# Nanobody variants against an HTH HARE-type domain-containing protein

The target is an HTH HARE-type domain-containing protein.

Target sequence: MPKSPEPDKQSSKVTERINATALELLEKHPEGLRWSELTSMIMESNPTFHPKTVNGCIWKLINRYSDRVYKPSKGLFKLLKYK

Starting nanobody, numbered sequentially: EVQVVESGGGLVQPGGSLRLSCAASGFTSSFSSIALGWYRQAPGNQHERVAIILGNGGTNYPDSVKGRFTISRDNAKNTGYLQMNSLKSEDTAVYYCAADDVKSKFNRYWGQGTQVTVSS

The predicted pose of the binder on its target:
């Protein structure tokens, strides 16, 4: 069976930067942001981010940051502190 | 210095229309990397976003205004617009334009607001 390569340090740093950007955007948007708004703003802020990587990070956002982020309705992301 | 200035508010009868303008200037980033949003606040309520237009032209609206409000932008004039049709008394509020500079740490700049009053 093929071994999955560990993410290199650069790949891990990209994921961390995308997640930090998503959280910063949600901080600045107390009303929340929809999936398309969040992903588009992240990719526009740094065009070197691959769309698949951004989408993957946002897909995992609720599970990874369940203590800070929730979805008050379908497709809408918001910080719990603004609930 | 960054400036965001709204205009076009006023008094209108139910069923009427208004067009709000949002002139945004002084950004170090290209206007095409600025996201524009319209927000409204009635007394005693939190801000409600009623429209957003992204740098790529994508738009979103809440159900309360969908089909009645249209956001647009003219990048050559550094200006955004909110066309409000079929206005109702519950649309009465101060309307604010917000500009998000996506390339400058998402700094957000607010205008001073323009009053929209929908009354018989």
């Amino acid at each position: 069976m093929p071994k999955s390569p560990e993410p290199d340090k650069q790949s891990s740093k990209v994921t961390e930067r995308i997640n930090a950007t998503a959280l910063e955007l949600l901080e600045k948007h107390p009303e929340g942001l929809r999936w398309s708004e969040l992903t588009s703003m992240i990719m526009e802020s740094n065009p070197t981010f691959h769309p698949k990587t951004v989408n993957g990070c946002i897909w995992k956002l609720i599970n990874r940051y369940s203590d800070r982020v929730y979805k008050p309705s379908k497709g809408l992301f918001k910080l719990l502190k603004y609930k | 210095e960054v400036q965001v200035v709204e205009s076009g508010g006023g008094l209108v009868q139910p069923g009427g229309s208004l067009r709000l303008s949002c002139a945004a200037s002084g950004f170090t980033s290209s206007f095409s990397s600025i996201a524009l949003g319209w927000y409204r606040q009635a007394p005693g309520n939190q801000h409600e976003r009623v429209a957003i237009i992204l740098g790529n032209g994508g738009t979103n609206y809440p159900d309360s205004v969908k089909g009645r409000f249209t956001i647009s932008r003219d990048n050559a004039k550094n200006t955004g617009y909110l066309q409000m049709n079929s206005l109702k008394s519950e649309d009465t509020a101060v309307y604010y334009c917000a500009a998000d500079d996506v390339k400058s740490k998402f700094n957000r700049y607010w205008g001073q607001g323009t009053q929209v009053t929908v009354s018989s």

All structures and binding effects here are computational predictions, not laboratory measurements.

## Step 1: N60H and R108I

In the N60H/R108I variant, the predicted bond with the target is weaker than in the parent sequence (the best design so far, here the starting nanobody).

Binder N60 in CDR2 hydrogen-bonds to target E37. Binder R108 in CDR3 hydrogen-bonds to target H29 and the K28 backbone, and forms a salt bridge with E31. An isoleucine side chain can do none of this, but the variant has no reliable bound structure, and either mutation could be responsible. Neither is kept.

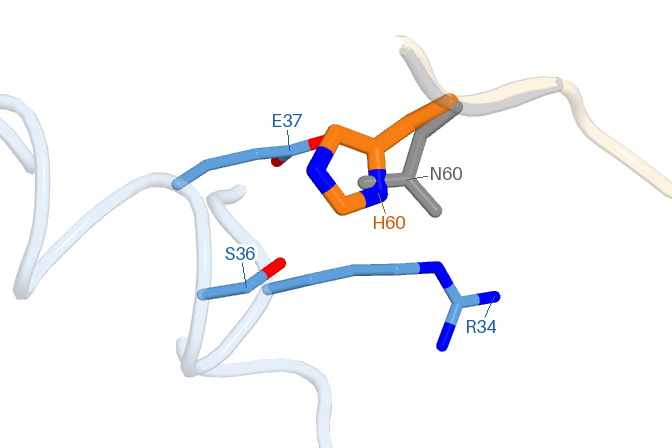
N60H overlaid on the parent pose near target R34, S36 and E37, with the old side chain gray, the new one orange and target residues blue. These views use one predicted model apiece and draw its polar contacts as dashes; only those that persist from model to model count as bonds in the text.

## Step 2: G55R and R108Q

The G55R/R108Q variant's engagement with the target is predicted to fade sharply.

Binder G55 in CDR2 only grazes target E44, and arginine adds considerable bulk there. Glutamine at 108 can still hydrogen-bond, but lacks the charge to pair with target E31. Crowding and the missing charge are both plausible causes, though the new contacts are uncertain. The parent sequence stays.

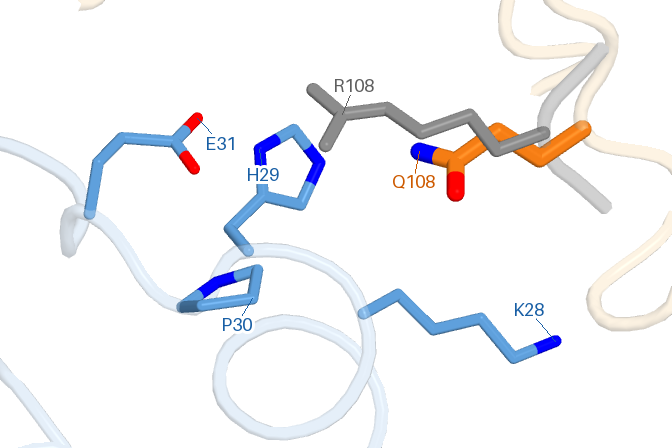
R108Q overlaid on the parent pose beside target K28, H29, P30 and E31.

## Step 3: N107Y and R108H

What N107Y/R108H does to predicted binding, relative to the parent sequence, is reduce it greatly.

Binder N107 in CDR3 has only marginal contact with target K28. Histidine at 108 is shorter than arginine and mostly neutral, so it probably cannot serve target K28, H29 and E31 together. The variant cannot be placed reliably and is dropped. The R108 replacements all suggest that arginine matters, although none isolates it.

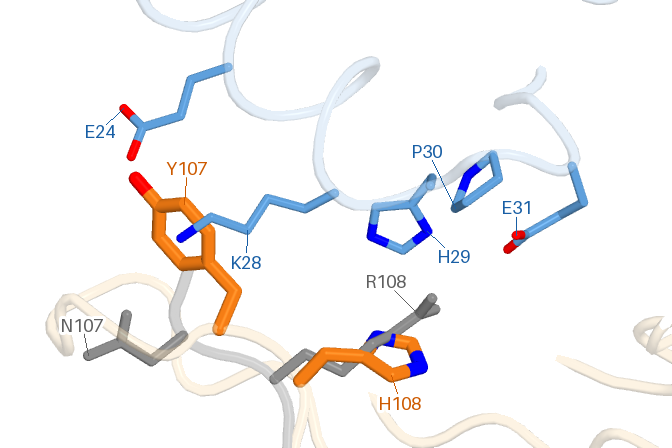
N107Y and R108H overlaid on the parent pose near target E24, K28, H29 and E31.

## Step 4: L54Y and D100G

Once L54Y and D100G are made, the binder is expected to grip the target far more loosely than the parent sequence does.

Binder L54 in CDR2 rests against target M41, a hydrophobic helix residue, while binder D100 in CDR3 brushes target H29 and M41. Tyrosine may be too large, and glycine may loosen the loop, but no dependable structure emerges to check either idea. Both are discarded.

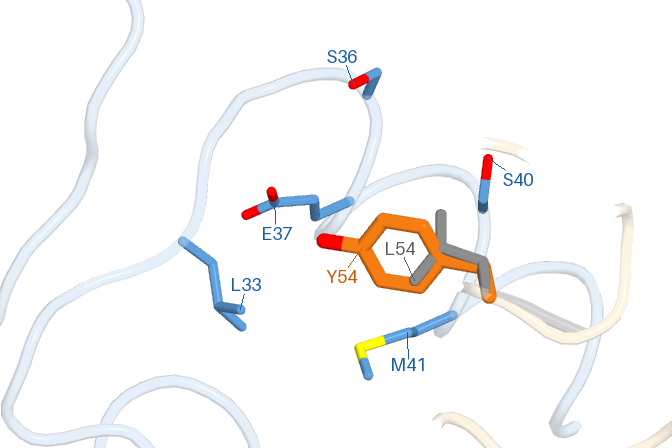
L54Y overlaid on the parent pose near target E37, S40 and M41.

## Step 5: L54K and F106I

Predicted binding after L54K and F106I is much worse than that of the parent sequence.

Binder F106 in CDR3 lies across a helical surface formed by target T21, E24, L25 and S45. Isoleucine remains hydrophobic but branches close to the backbone, which may spoil the fit. Lysine at 54 would bring a charge next to target M41. The variant's contacts are unresolved, and the parent sequence stands.

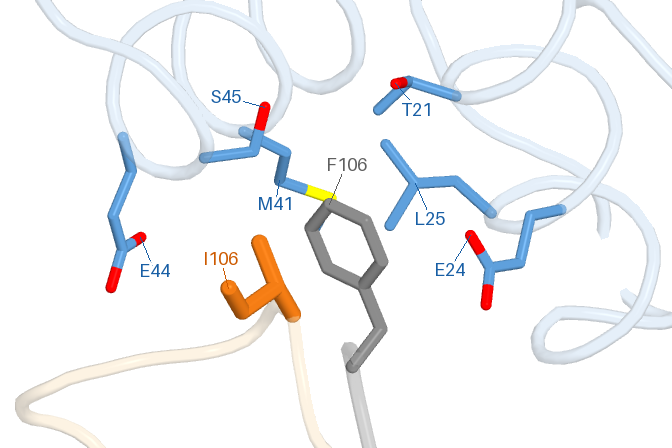
F106I with target T21, E24, L25, M41, E44 and S45.

## Step 6: I52N and D100Q

Once I52N and D100Q are introduced, the modelled interaction with the target weakens greatly.

Binder I52 in CDR2 leans on target E37, and asparagine offers less nonpolar surface for that contact. D100Q removes a negative charge near target H29. With no trustworthy binding mode for the variant, either loss could matter. Neither mutation carries forward.

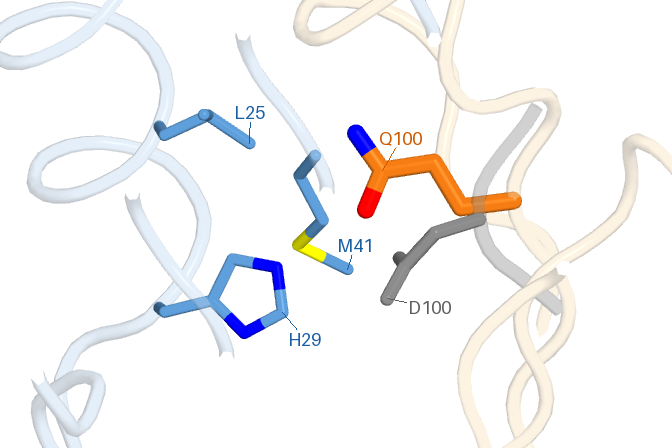
D100Q overlaid on the parent pose near target L25, H29 and M41.

## Step 7: G55Y and V102D

In the G55Y/V102D variant, the computed bond with the target is far weaker than in the parent sequence.

Binder V102 in CDR3 nestles among target M41, E44 and S45. Aspartate there would partly bury a negative charge beside E44, which probably repels it. Tyrosine at 55 adds a large ring near the same glutamate. No clear bound arrangement results, and the pair is dropped.

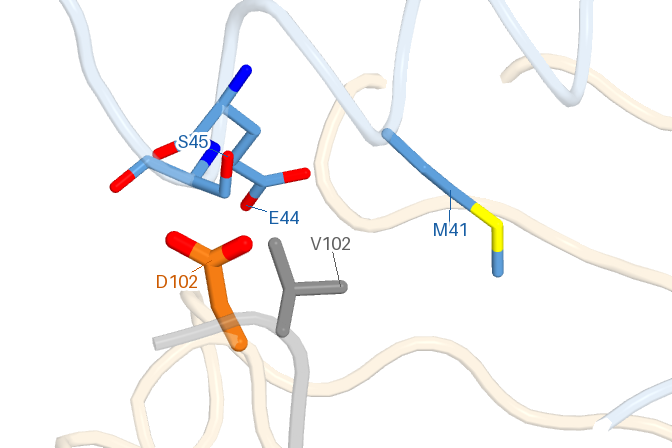
V102D overlaid on the parent pose among target M41, E44 and S45.

## Step 8: A35I and V102Q

The A35I/V102Q variant's engagement with the target is expected to fall steeply.

Binder A35 in CDR1 just reaches target M41, and isoleucine may crowd it. Glutamine at 102 is uncharged, yet longer and more polar than valine, so it may also suit the target's M41 patch poorly. The new geometry is uncertain, and the parent sequence is retained.

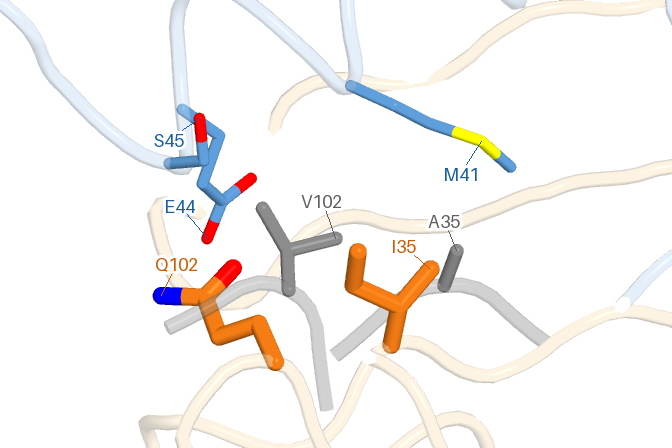
A35I and V102Q beside target M41, E44 and S45.

## Step 9: F106L and N107K

What F106L/N107K does to predicted binding, relative to the parent sequence, is improve it greatly.

Binder L106 keeps the phenylalanine's contacts with target T21, E24 and L25. It gives up target S45 but now meets K28, including through a backbone hydrogen bond. Binder K107, like the asparagine before it, only skims K28. Elsewhere, binder S33 and K103 gain contact with target E44.

The smaller, flexible leucine may let CDR3 settle closer, while lysine may complement a glutamate-rich site. Their contributions cannot be separated, and both enter the parent sequence.

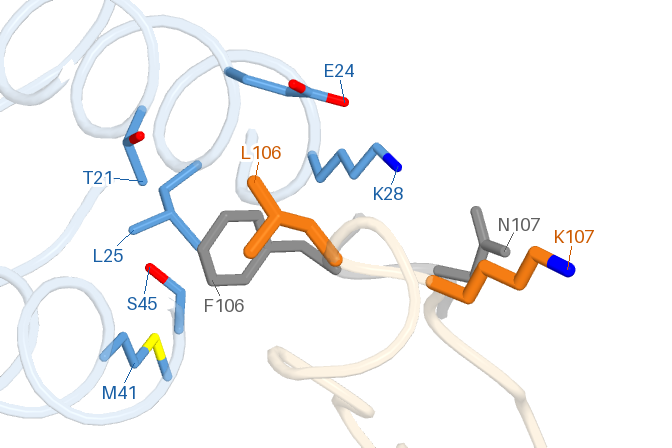
F106L and N107K with target T21, E24, L25, K28 and S45.

## Step 10: S33T and A35P

Once S33T and A35P are made, the binder is predicted to grip the target more tightly than the parent sequence does.

In CDR1, binder T33 touches target E44 as serine did. Binder P35 sits against target M41, which alanine hardly reached, although binder N60 loses some contact with target E37. Proline plausibly adds compact hydrophobic surface and stiffens the backbone. Both mutations are kept.

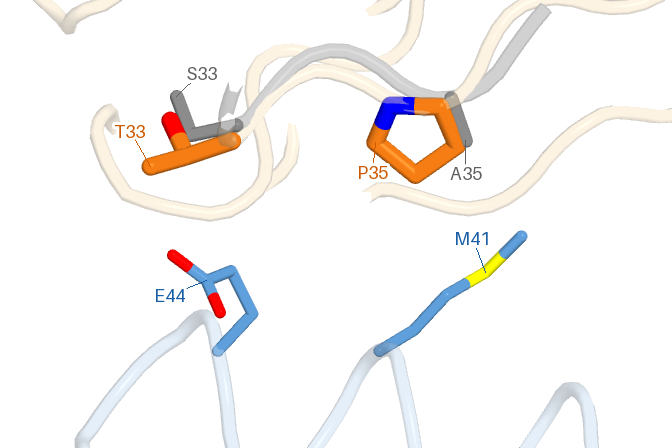
S33T and A35P beside target M41 and E44.

## Step 11: I52W

Computed binding after I52W is far worse than that of the parent sequence.

Where binder I52 contacts target E37, tryptophan also reaches H29 and M41. Binder R49, in the framework, gains a salt bridge to target E31, but binder R108 no longer lies against target H29. The large ring may disturb the fit around that histidine, so extra contacts need not mean a better interface. Isoleucine stays.

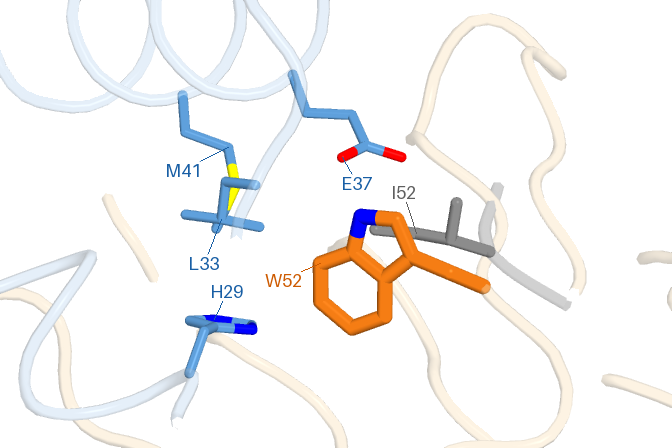
I52W among target H29, L33, E37 and M41.

## Step 12: S104N

Once S104N is introduced, the predicted interaction with the target strengthens.

Neither serine nor asparagine at this CDR3 position makes lasting contact with the target, so the contacts do not explain the gain. An effect on loop shape is possible. N104 joins the parent sequence.

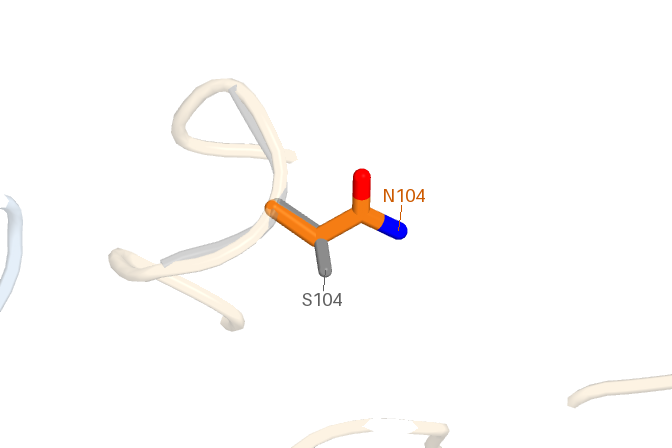
S104N, with no target residue close enough to draw.

## Step 13: N56D and L106Y

In the N56D/L106Y variant, the modelled bond with the target is much weaker than in the parent sequence.

Binder N56 in CDR2 lightly touches target S40, so aspartate would add negative charge near target E37 and E44. Tyrosine at 106 brings a bulky ring and a hydroxyl to where leucine fits against target T21, E24 and L25. Either could hurt, but the variant's placement is unreliable. Both are rejected.

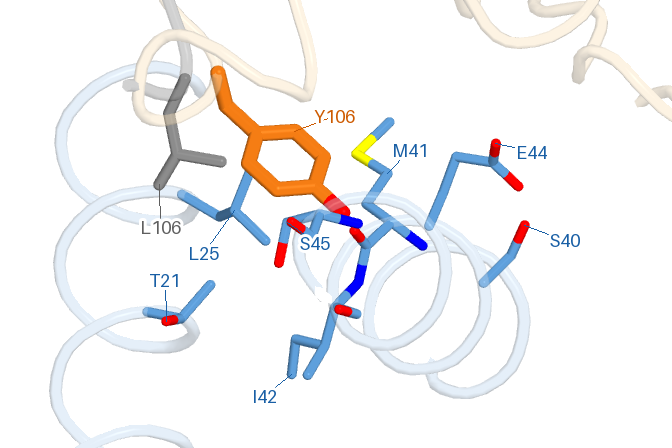
L106Y overlaid on the parent pose near target T21, L25, M41 and S45.

## Step 14: T33S and G55S

The T33S/G55S variant's engagement with the target is predicted to intensify.

Binder position 33 returns to serine and still touches target E44. Binder S55 now contacts and hydrogen-bonds to E44, where glycine made no consistent contact. Binder K103 also gains a salt bridge to E44, and binder N60 reaches target R34.

On the other hand, binder L54 leaves target M41, and binder R49 approaches the similarly charged target R34. Better bonding around E44 probably outweighs these costs. This variant becomes the parent sequence.

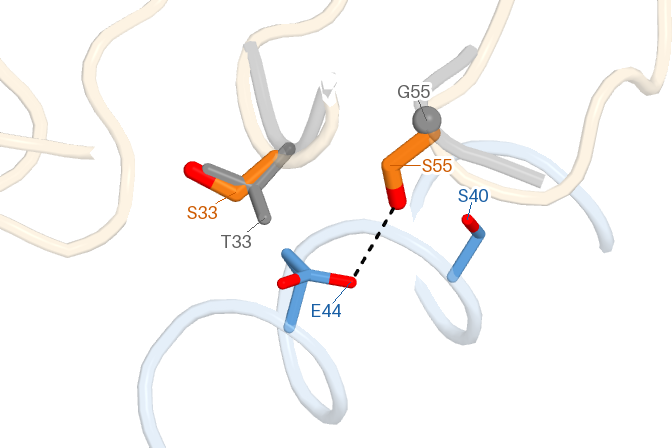
T33S and G55S beside target S40 and E44.

## Step 15: D100K and V102A

What D100K/V102A does to computed binding, relative to the parent sequence, is reduce it severely.

Binder D100 by now hydrogen-bonds to target H29, and lysine reverses its charge and cannot accept such a bond. Alanine at 102 probably underfills the space among target M41, E44 and S45. No convincing complex is predicted, and neither mutation is kept.

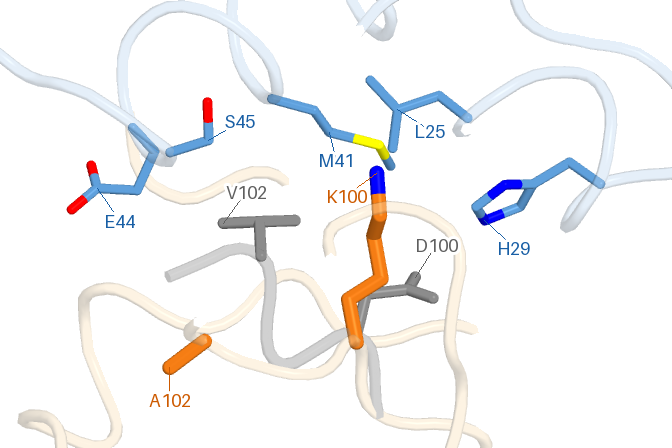
D100K and V102A overlaid on the parent pose near target H29, M41, E44 and S45.

## Step 16: I52P and V102E

Once I52P and V102E are made, the binder is expected to grip the target far more loosely than the parent sequence does.

Proline may distort the strand that holds binder I52 against target E37. Glutamate at 102 would replace a hydrophobic contact with a like charge beside target E44. The new contacts cannot be assigned, and the parent sequence is unchanged.

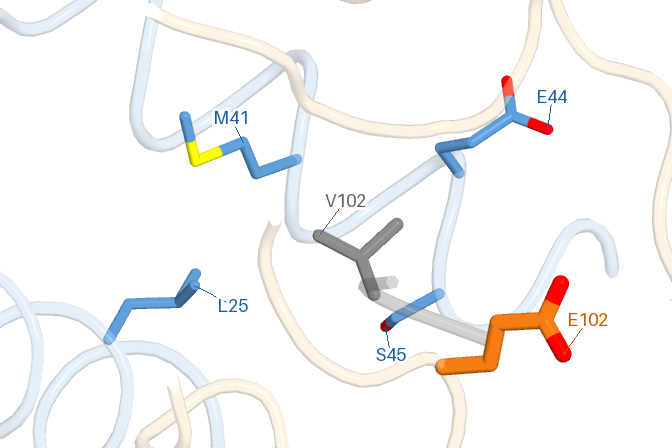
V102E overlaid on the parent pose near target L25, M41, E44 and S45.

## The best design and what the target wants

The step 14 variant ranks highest, with predicted binding far better than at the start. It carries A35P, G55S, S104N, F106L and N107K.

Final sequence: EVQVVESGGGLVQPGGSLRLSCAASGFTSSFSSIPLGWYRQAPGNQHERVAIILSNGGTNYPDSVKGRFTISRDNAKNTGYLQMNSLKSEDTAVYYCAADDVKNKLKRYWGQGTQVTVSS

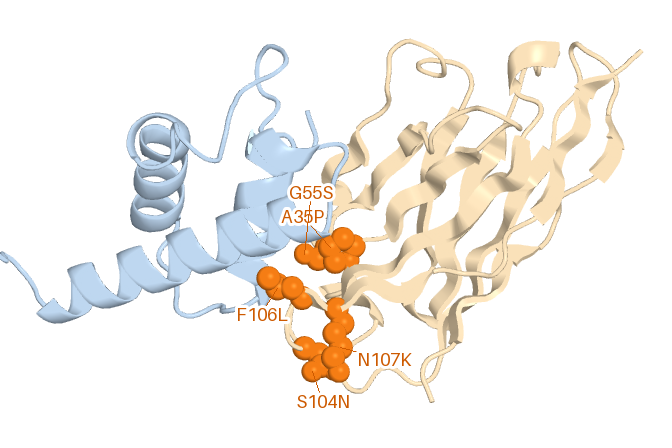
The whole final complex, with the target pale blue, the binder pale orange and side chains that differ from the start as orange spheres.

Against the target's helices, the predictions favor modestly sized nonpolar side chains. Binder L106 covers target T21, E24, L25 and K28, binder V102 and P35 meet target M41, and binder I52 and L54 lie against target E37.

Around these, they favor matched polar partners. Target E44 takes a small hydrogen-bond donor, binder S55, and a positive charge, binder K103. Target E37 pairs with binder R49 and N60, and target E31 with binder Y39. Target H29 bonds to binder D100 and R108, while target K28 is held by R108 and the CDR3 backbone. Binder N104 is favored without any clear contact.

The predictions argue most directly against tryptophan at binder position 52. On evidence from paired mutations only, they also discourage replacing R108 or D100, making 102 polar, acidic or smaller, adding bulky side chains at 54 or 55, and using isoleucine or tyrosine at 106.